# Antibody Fv variants against a HicA family toxin

The target was a bacterial HicA family toxin from a type II toxin-antitoxin system.

Target sequence: MPVTYDQFRQVLRKLGYELVRSRKHETWRLKLPDGTERTVRVSHQHGRDIPPPIFAEMLRQAGMTRDEFERWRRDP

Starting Fv, with VH and VL each numbered sequentially: VH: QVQLVQSGAEVKKPGSSVKVSCKASGYGALLRPISWVRQAPGQGLEWIGGIAPILNTANYNAKFQGRVTITVDKSTTTAYMELSSLRSEDTAVYFCARSDKYLNFGAFDVWGQGTTVTVSS VL: DIQMTQSPSSLSASVGDRVTITCKASQSISDKLAWYQQKPGKAPKFLIYAASNLYSGVPDRFSGSGSGTDFTLTISSLQPEDFATYFCQQYDYSPLTFGQGTKLEIK

Folding the sequences together gives this model.
């Protein structure tokens, strides 16, 4: 099922990511409890579907599988 | 909605250990991090540590210097906090509390009822 | 560790009064500040997150403001059920830390 950039942002917020920089792309950052950080780059697009290769890279940056993403997307 | 129900009061001697349980029930129980917070009589709140079940990682306030272990049993949706080498200063009410985020400790939107631990000779 | 300092430590007020409680962080915590209400023998109750957002079901007489190091909780018209101890808590950096509390008593 296609996923929009805004849907991806909503999942990032649920996980605890925050938008920390917005230049050519948005940079979203998560501070993990062990002190390490993850970052995800997100295009400035909003309601448009994420192209599959870009979606795969965004999942990799976020450290999650597609099945995990879909679970969190459905969780209110 | 999620509810957190804790085990009953404990009276312990110095040098012993206590293990407090925190059972989560409701939709999405234990998807979110559970923290432990204590309150000594007439005192403020102190964060002990927490566990993020999705990451299977625990994080501790350094003040507790290896005396605390926080675990989760996902099959029973129960978190545990074990505090060893008890001292009279450990006399407090111990709360479990749920994070408002999935991967890190945020604000605490749901709290257990508290478990009184009394350490005395 | 980030130290959270509340002012005042206690205050007395009457039903209908406007009350302001402040919380100061030892370093910037952005807007990562929560407020809790606690009555004797009970667990804390979640009031406000991200400095200014009311949690669901919290009466709108409660409001929060601030960013960086200085934060304020305001109760616009005290009700009998508002006499309690109030705590701020930062969640920007580990370890999570709480203010020492502000006891609000009936005059």
């Amino acid at each position: 099922m296609p996923v929009t950039y805004d849907q991806f942002r909503q999942v990032l917020r649920k996980l605890g990511y925050e938008l920390v920089r917005s230049r050519k792309h948005e940079t979203w950052r998560l501070k993990l409890p062990d002190g390490t950080e993850r970052t995800v780059r997100v295009s400035h697009q909003h309601g448009r579907d994420i192209p599959p290769p870009i979606f795969a890279e965004m999942l990799r940056q976020a450290g999650m599988t597609r099945d995990e993403f879909e679970r969190w997307r459905r969780d209110p | 909605q999620v509810q957190l129900v804790q085990s009953g009061a404990e009276v312990k001697k110095p040098g012993s250990s206590v293990k407090v349980s925190c059972k989560a029930s409701g939709y999405g129980a234990l998807l979110r991090p559970i923290s432990w917070v204590r309150q000594a009589p007439g005192q403020g709140l102190e964060w002990i540590g927490g566990i993020a079940p999705i990451l299977n990682t625990a994080n501790y306030n350094a003040k507790f210097q290896g005396r605390v272990t926080i675990t989760v049993d996902k099959s029973t949706t129960t978190a545990y906090m074990e505090l060893s080498s008890l001292r009279s200063e450990d006399t407090a009410v111990y709360f479990c509390a749920r994070s408002d985020k999935y991967l890190n400790f945020g604000a605490f939107d749901v709290w257990g009822q508290g478990t009184t631990v009394t350490v005395s000779s | 560790d980030i130290q959270m300092t509340q002012s005042p430590s206690s205050l007395s007020a009457s039903v209908g009064d406007r009350v302001t409680i402040t919380c100061k962080a030892s370093q910037s915590i952005s807007d990562k500040l929560a407020w809790y209400q606690q009555k004797p023998g009970k667990a804390p109750k979640f009031l406000i997150y991200a400095a200014s957002n009311l949690y669901s079901g919290v009466p709108d007489r409660f409001s929060g403001s601030g960013s960086g190091t200085d934060f304020t909780l305001t109760i616009s018209s005290l009700q009998p059920e508002d006499f309690a101890t109030y705590f701020c808590q930062q969640y920007d950096y580990s370890p999570l830390t709480f203010g020492q509390g502000t006891k609000l008593e009936i005059k």

All structures and binding effects were computed rather than measured, and they may be mistaken.

1. VH Leu103Gln put a polar amide in CDR-H3. The starting design had no reliable pose on the target, so the leucine's contacts were unknown. Given this mutation, the Fv was predicted to bind worse. The variant could not be placed reliably either, and the start remained the running best.

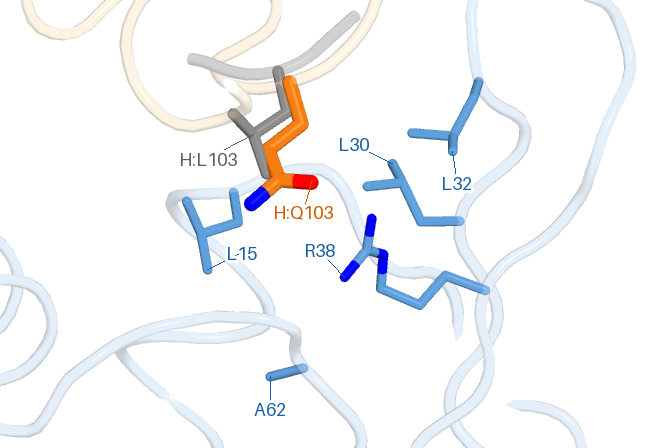
VH Leu103Gln is shown with the old side chain in gray, the new one in orange, and target Leu15, Leu30, Leu32, Arg38 and Ala62 in blue. In every panel, a dashed line is a polar contact in that particular model; a bond that most other predictions lack is treated as absent in the text.

2. VH Leu103Val replaced the same leucine with a shorter, beta-branched side chain. Predicted binding was impaired, and the mutation was dropped. The pose stayed uncertain, but the result suggested that hydrophobic character alone was not enough here.

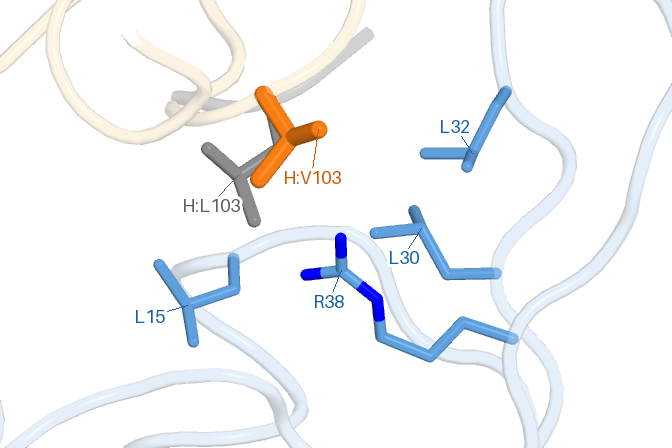
VH Leu103Val is shown with target Leu15, Leu30, Leu32 and Arg38.

3. VH Leu103Phe put a larger, aromatic side chain at that position. Relative to the running best, computed affinity was lowered, again without a dependable pose. Leucine stayed, and its advantage over all three substitutes hinted that both size and shape mattered.

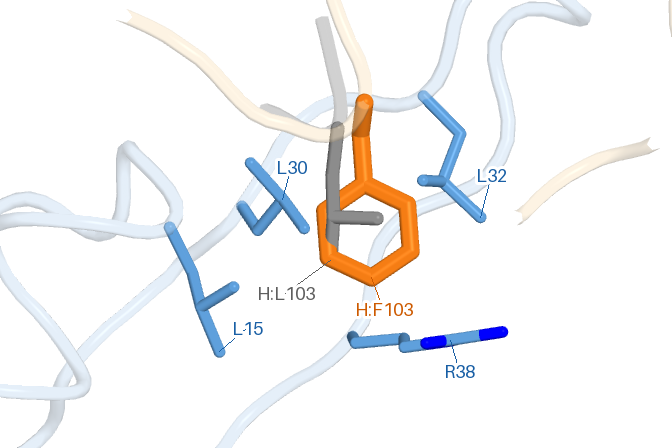
VH Leu103Phe is shown with target Leu15, Leu30, Leu32 and Arg38.

4. VH Ile54Leu + VH Tyr102Asn changed CDR-H2 and CDR-H3 at residues whose contacts were unresolved. The pair produced weaker predicted binding and was not kept. No trustworthy pose emerged, and the effects of the two mutations could not be separated.

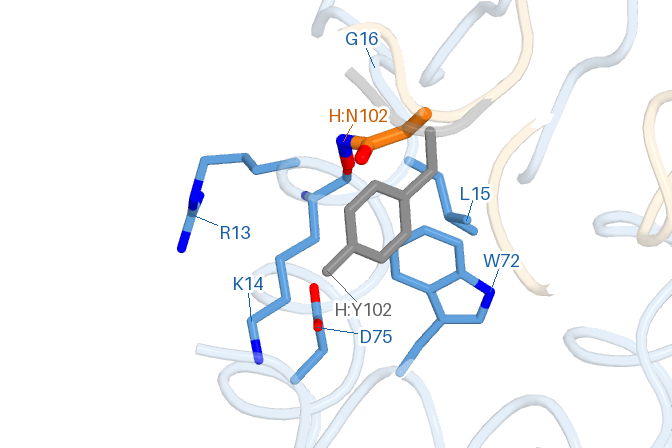
VH Tyr102Asn is shown with target Arg13, Lys14, Leu15, Gly16, Trp72 and Asp75.

5. VH Asn104Phe + VH Phe105Lys changed neighboring CDR-H3 residues, also without known partners, shifting an aromatic ring by one position and adding a positive charge. In the model, they rendered the Fv less sticky toward the target. The pose was too uncertain to explain why, and the start remained the running best.

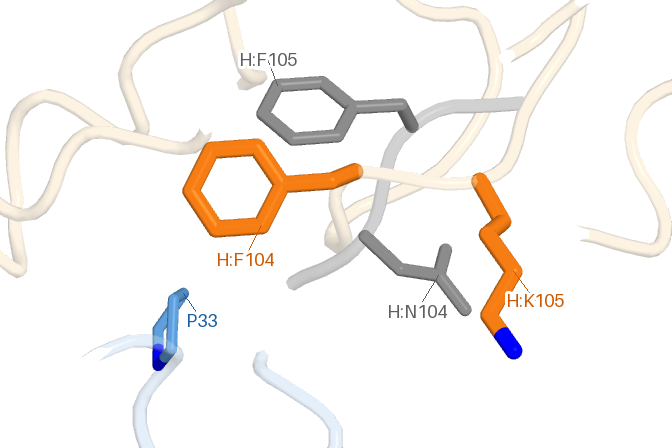
VH Asn104Phe + VH Phe105Lys is shown with target Pro33, with the old binder laid onto the new pose.

6. VL Tyr93Asp replaced a CDR-L3 tyrosine, whose contacts were unknown, with a small acid. With this mutation, the Fv was expected to bind better, and the design became the running best. The complex now had a credible pose, in which VL Asp93 formed a salt bridge with target Lys31. That charge pair, which tyrosine could not supply, probably helped settle the Fv in one orientation.

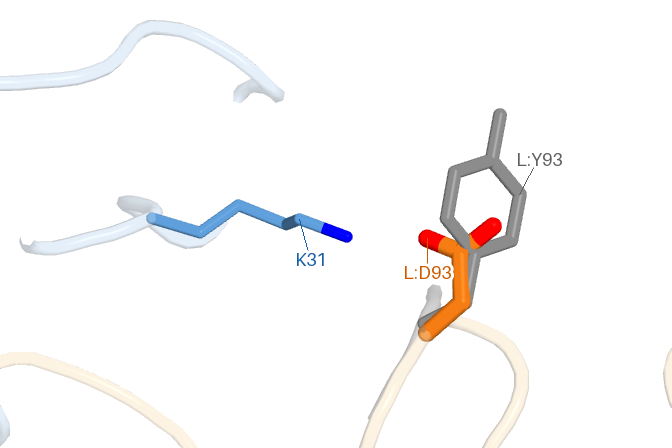
VL Tyr93Asp is shown with target Lys31.

7. VH Tyr102Asn + VL Lys32His changed both chains. VH Tyr102 had packed against target Lys14, Leu15, Trp72 and Asp75, with a hydrogen bond to Asp75 and another between its backbone and that of Lys14. VL Lys32, in CDR-L1, had lain against target Glu18 in a salt bridge. Predicted binding was severely impaired, and the pair was rejected. The pose became uncertain, which could have reflected loss of the ring, the charge or both.

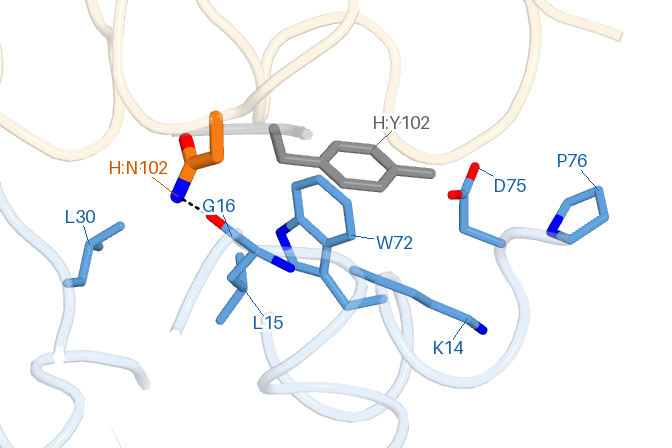
VH Tyr102Asn is shown with target Lys14, Leu15, Gly16, Leu30, Trp72, Asp75 and Pro76.

8. VH Asn59Trp + VH Phe105Trp enlarged two residues around target Pro33. VH Asn59, in CDR-H2, had hydrogen-bonded to the proline's backbone, and VH Phe105 had rested against the same residue. Computed affinity fell relative to the running best, which was retained. Both tryptophans packed against target Pro33, and VH Leu31 gained contact with target Asp75. However, the VH Asn59 hydrogen bond was gone, as was one from VH Arg32 to the backbone of target Pro76. The added bulk apparently did not repay those polar losses.

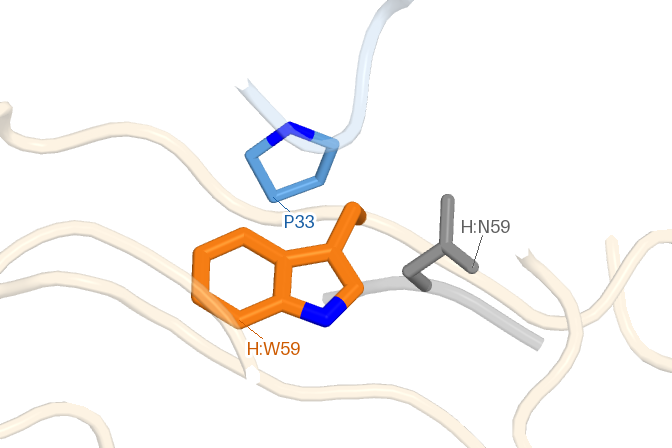
VH Asn59Trp is shown with target Pro33.

9. VH Tyr102Gln removed the ring that had lain against target Lys14, Leu15, Trp72 and Asp75, this time with no accompanying mutation. It produced much weaker predicted binding and was discarded. The Fv no longer had a well-defined pose. A flexible amide probably could not replace the broad aromatic surface presented to the target's leucine and tryptophan.

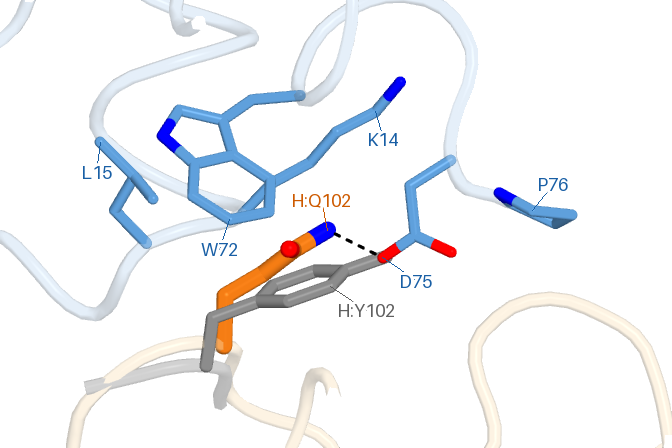
VH Tyr102Gln is shown with target Lys14, Leu15, Trp72, Asp75 and Pro76.

10. VH Tyr27Phe + VH Leu103Val trimmed two side chains. VH Tyr27, in CDR-H1, had only grazed target Asp75, whereas VH Leu103 had packed against target Leu15 and Leu30 and shared a backbone hydrogen bond with Leu15. The pair left the modelled Fv far less sticky toward the target and was dropped. No reliable pose remained. Valine's shorter reach was a plausible cause, given design 2, although a cost from VH Tyr27Phe could not be excluded.

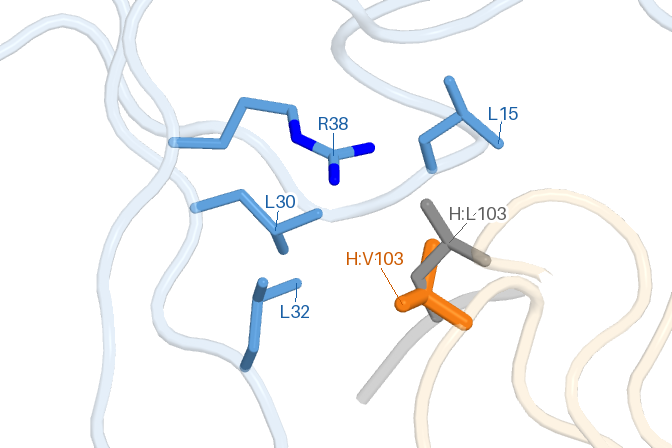
VH Leu103Val is shown with target Leu15, Leu30, Leu32 and Arg38.

11. VL Asp92Gln neutralized a CDR-L3 residue whose backbone had hydrogen-bonded to target Lys31. Given this mutation, the Fv was predicted to bind about as well as before, and the running best stood. VL Gln92 only brushed target Lys31, and VH Arg32 lost its hydrogen bond to the backbone of target Pro76. Neither those bonds nor the acid at this position appeared essential.

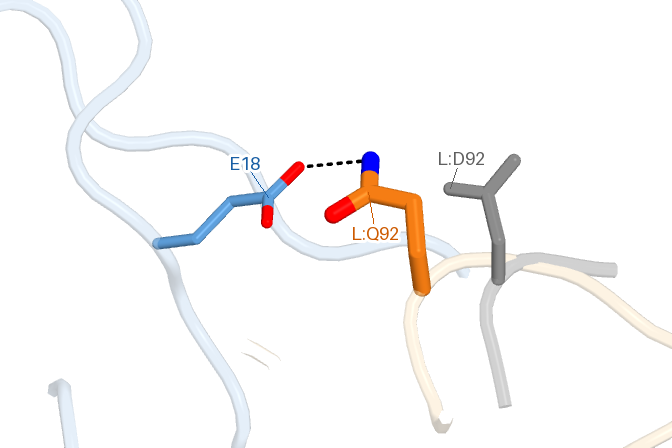
VL Asp92Gln is shown with target Glu18.

12. VH Ile54Leu moved the branch point of a CDR-H2 side chain that had rested on target Trp72. Predicted binding was improved, and the mutation joined VL Tyr93Asp in the running best. Leucine met the same tryptophan, so the contacts did not explain the gain, though a better fit to the ring was possible. The result suggested that VH Tyr102Asn had been the liability in design 4, albeit on a different background.

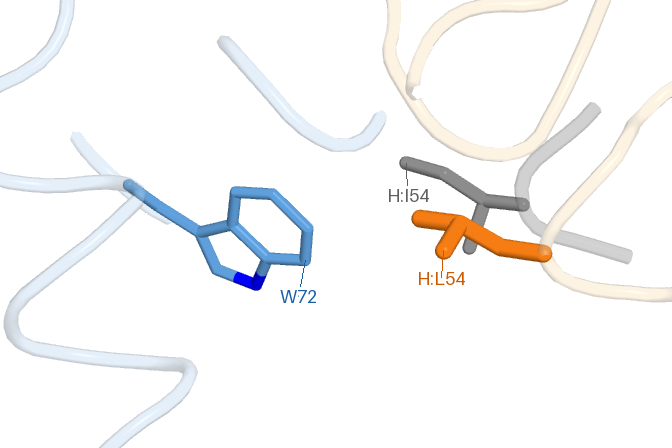
VH Ile54Leu is shown with target Trp72.

13. VH Leu55Ile made the opposite exchange at the next residue, which had contacted target Pro33. Computed affinity was neither clearly raised nor lowered, and leucine was retained. The isoleucine touched target Leu32 as well as Pro33, and VH Asn104 gained packing against that proline. The position seemed to accept either isomer, with no evident benefit from the extra contacts.

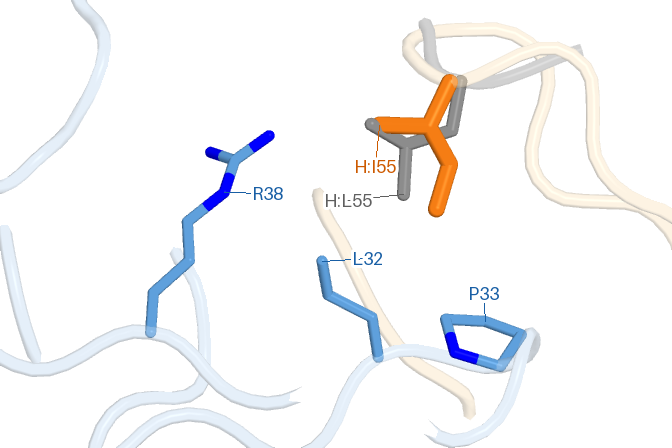
VH Leu55Ile is shown with target Leu32, Pro33 and Arg38.

14. VH Lys101Tyr replaced a CDR-H3 lysine that had lain against target Gly16. It produced far weaker binding in the prediction and was rejected. The variant could not be placed with confidence. A rigid ring may have fitted poorly so near the target's backbone, or the lost positive charge may have mattered.

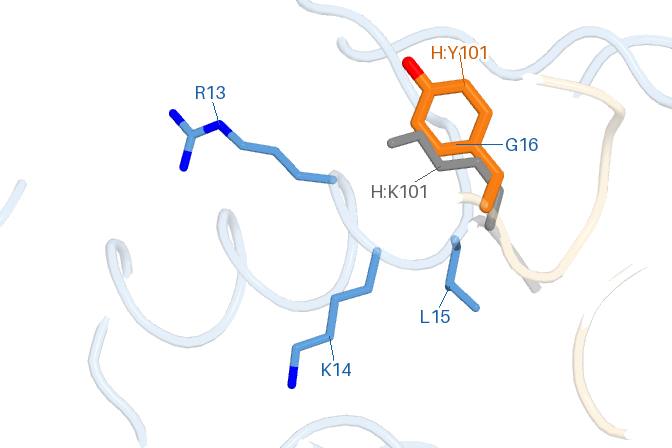
VH Lys101Tyr is shown with target Arg13, Lys14, Leu15 and Gly16.

15. VH Tyr102Lys put a positive charge where tyrosine had packed against target Leu15, Trp72 and Asp75 and hydrogen-bonded to Asp75 and the Lys14 backbone. It rendered the Fv much less sticky in the model, and tyrosine stayed. The pose again became unreliable. Although lysine could in principle have paired with target Asp75, it fared like glutamine, which pointed to a need for the ring.

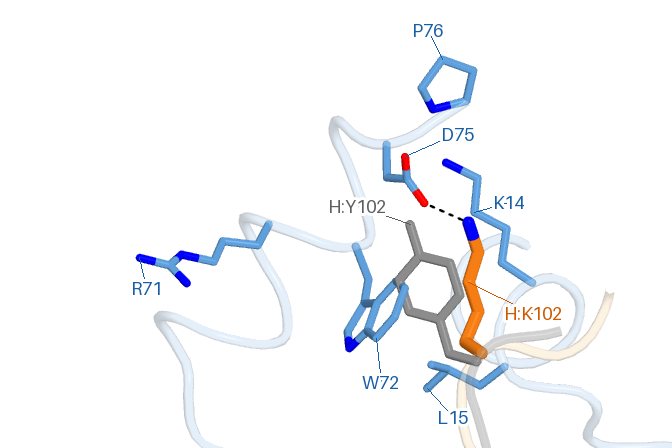
VH Tyr102Lys is shown with target Lys14, Leu15, Arg71, Trp72, Asp75 and Pro76.

16. VL Asp92Lys reversed the charge of a residue that, in the running best, made only glancing contact with target Lys31. With this mutation, the Fv was expected to bind better, and the design became the running best. VL Lys92 formed a salt bridge with target Glu18, while VL Lys32 lost its own bridge to that residue. Since glutamine had changed little in design 11, the gain probably came from a well-placed positive charge more than from removing the acid.

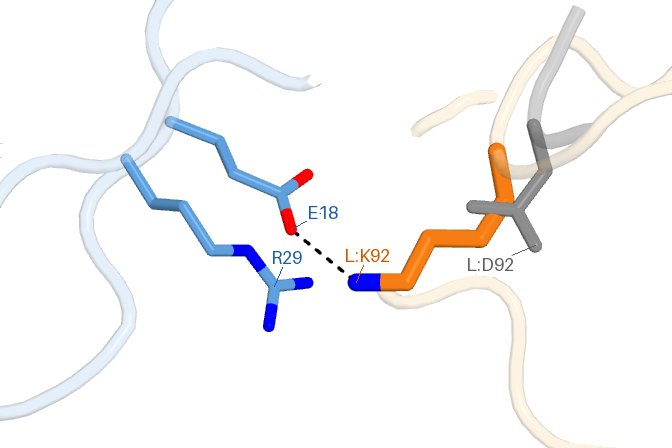
VL Asp92Lys is shown with target Glu18 and Arg29.

17. VH Leu31Glu + VH Tyr102Phe added an acid to CDR-H1 and removed a hydroxyl from CDR-H3. VH Leu31 had made no consistent target contact. VH Tyr102 had packed against target Lys14, Leu15, Trp72 and Asp75, hydrogen-bonding to Asp75 and the Lys14 backbone. Predicted binding was improved, and both mutations were kept. VH Glu31 formed a salt bridge with target Arg71, though it also sat near the like charge of target Asp75. VH Phe102 preserved the packing and the backbone bond but lost the hydrogen bond to target Asp75. The hydroxyl thus seemed dispensable and the new bridge may have helped, but neither mutation was tested alone.

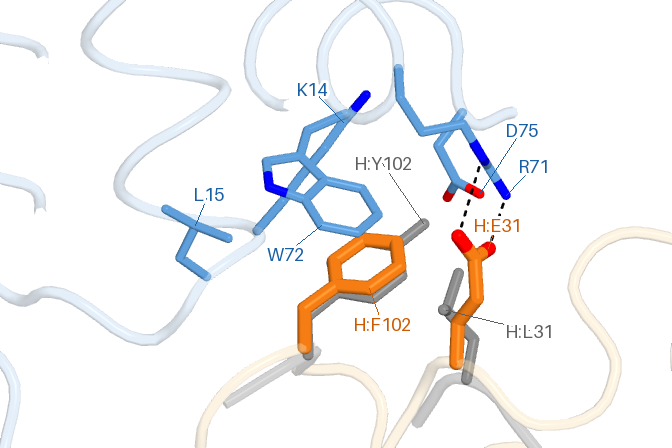
VH Leu31Glu + VH Tyr102Phe is shown with target Lys14, Leu15, Arg71, Trp72 and Asp75.

Design 17 was the best overall, carrying VH Leu31Glu + VH Ile54Leu + VH Tyr102Phe + VL Asp92Lys + VL Tyr93Asp. It was predicted to bind far better than the start, and its interface was modelled with confidence.

Final sequence: VH: QVQLVQSGAEVKKPGSSVKVSCKASGYGALERPISWVRQAPGQGLEWIGGIAPLLNTANYNAKFQGRVTITVDKSTTTAYMELSSLRSEDTAVYFCARSDKFLNFGAFDVWGQGTTVTVSS VL: DIQMTQSPSSLSASVGDRVTITCKASQSISDKLAWYQQKPGKAPKFLIYAASNLYSGVPDRFSGSGSGTDFTLTISSLQPEDFATYFCQQYKDSPLTFGQGTKLEIK

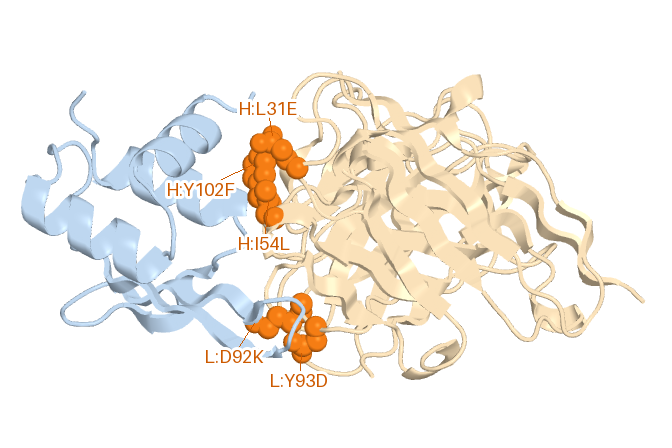
The whole final complex is shown with the target in pale blue, the Fv in pale orange, and side chains that differ from the start as orange spheres.

The predictions favored an interface built around CDR-H3, with an aromatic ring at VH 102 against target Leu15 and Trp72, and leucine at VH 103 against target Leu15 and Leu30. The backbones of these two VH residues bonded to those of target Lys14 and Leu15, respectively. Nearby, lysine was preferred to tyrosine at VH 101 over target Gly16, and leucine to isoleucine at VH 54 on target Trp72. VH Thr57, Asn59, Asn104 and Phe105 surrounded target Pro33, with the two asparagines bonding to the target's backbone.

Around that core, the predictions favored complementary charges: an acid at VL 93 for target Lys31 and a lysine at VL 92 for target Glu18, each supported by a single mutation. VH Glu31 paired with target Arg71 and VH Arg32 with target Asp75, although their separate contributions were unknown. The models argued against polar, nonaromatic side chains at VH 102, against glutamine, valine or phenylalanine at VH 103, and against paired tryptophans at VH 59 and 105.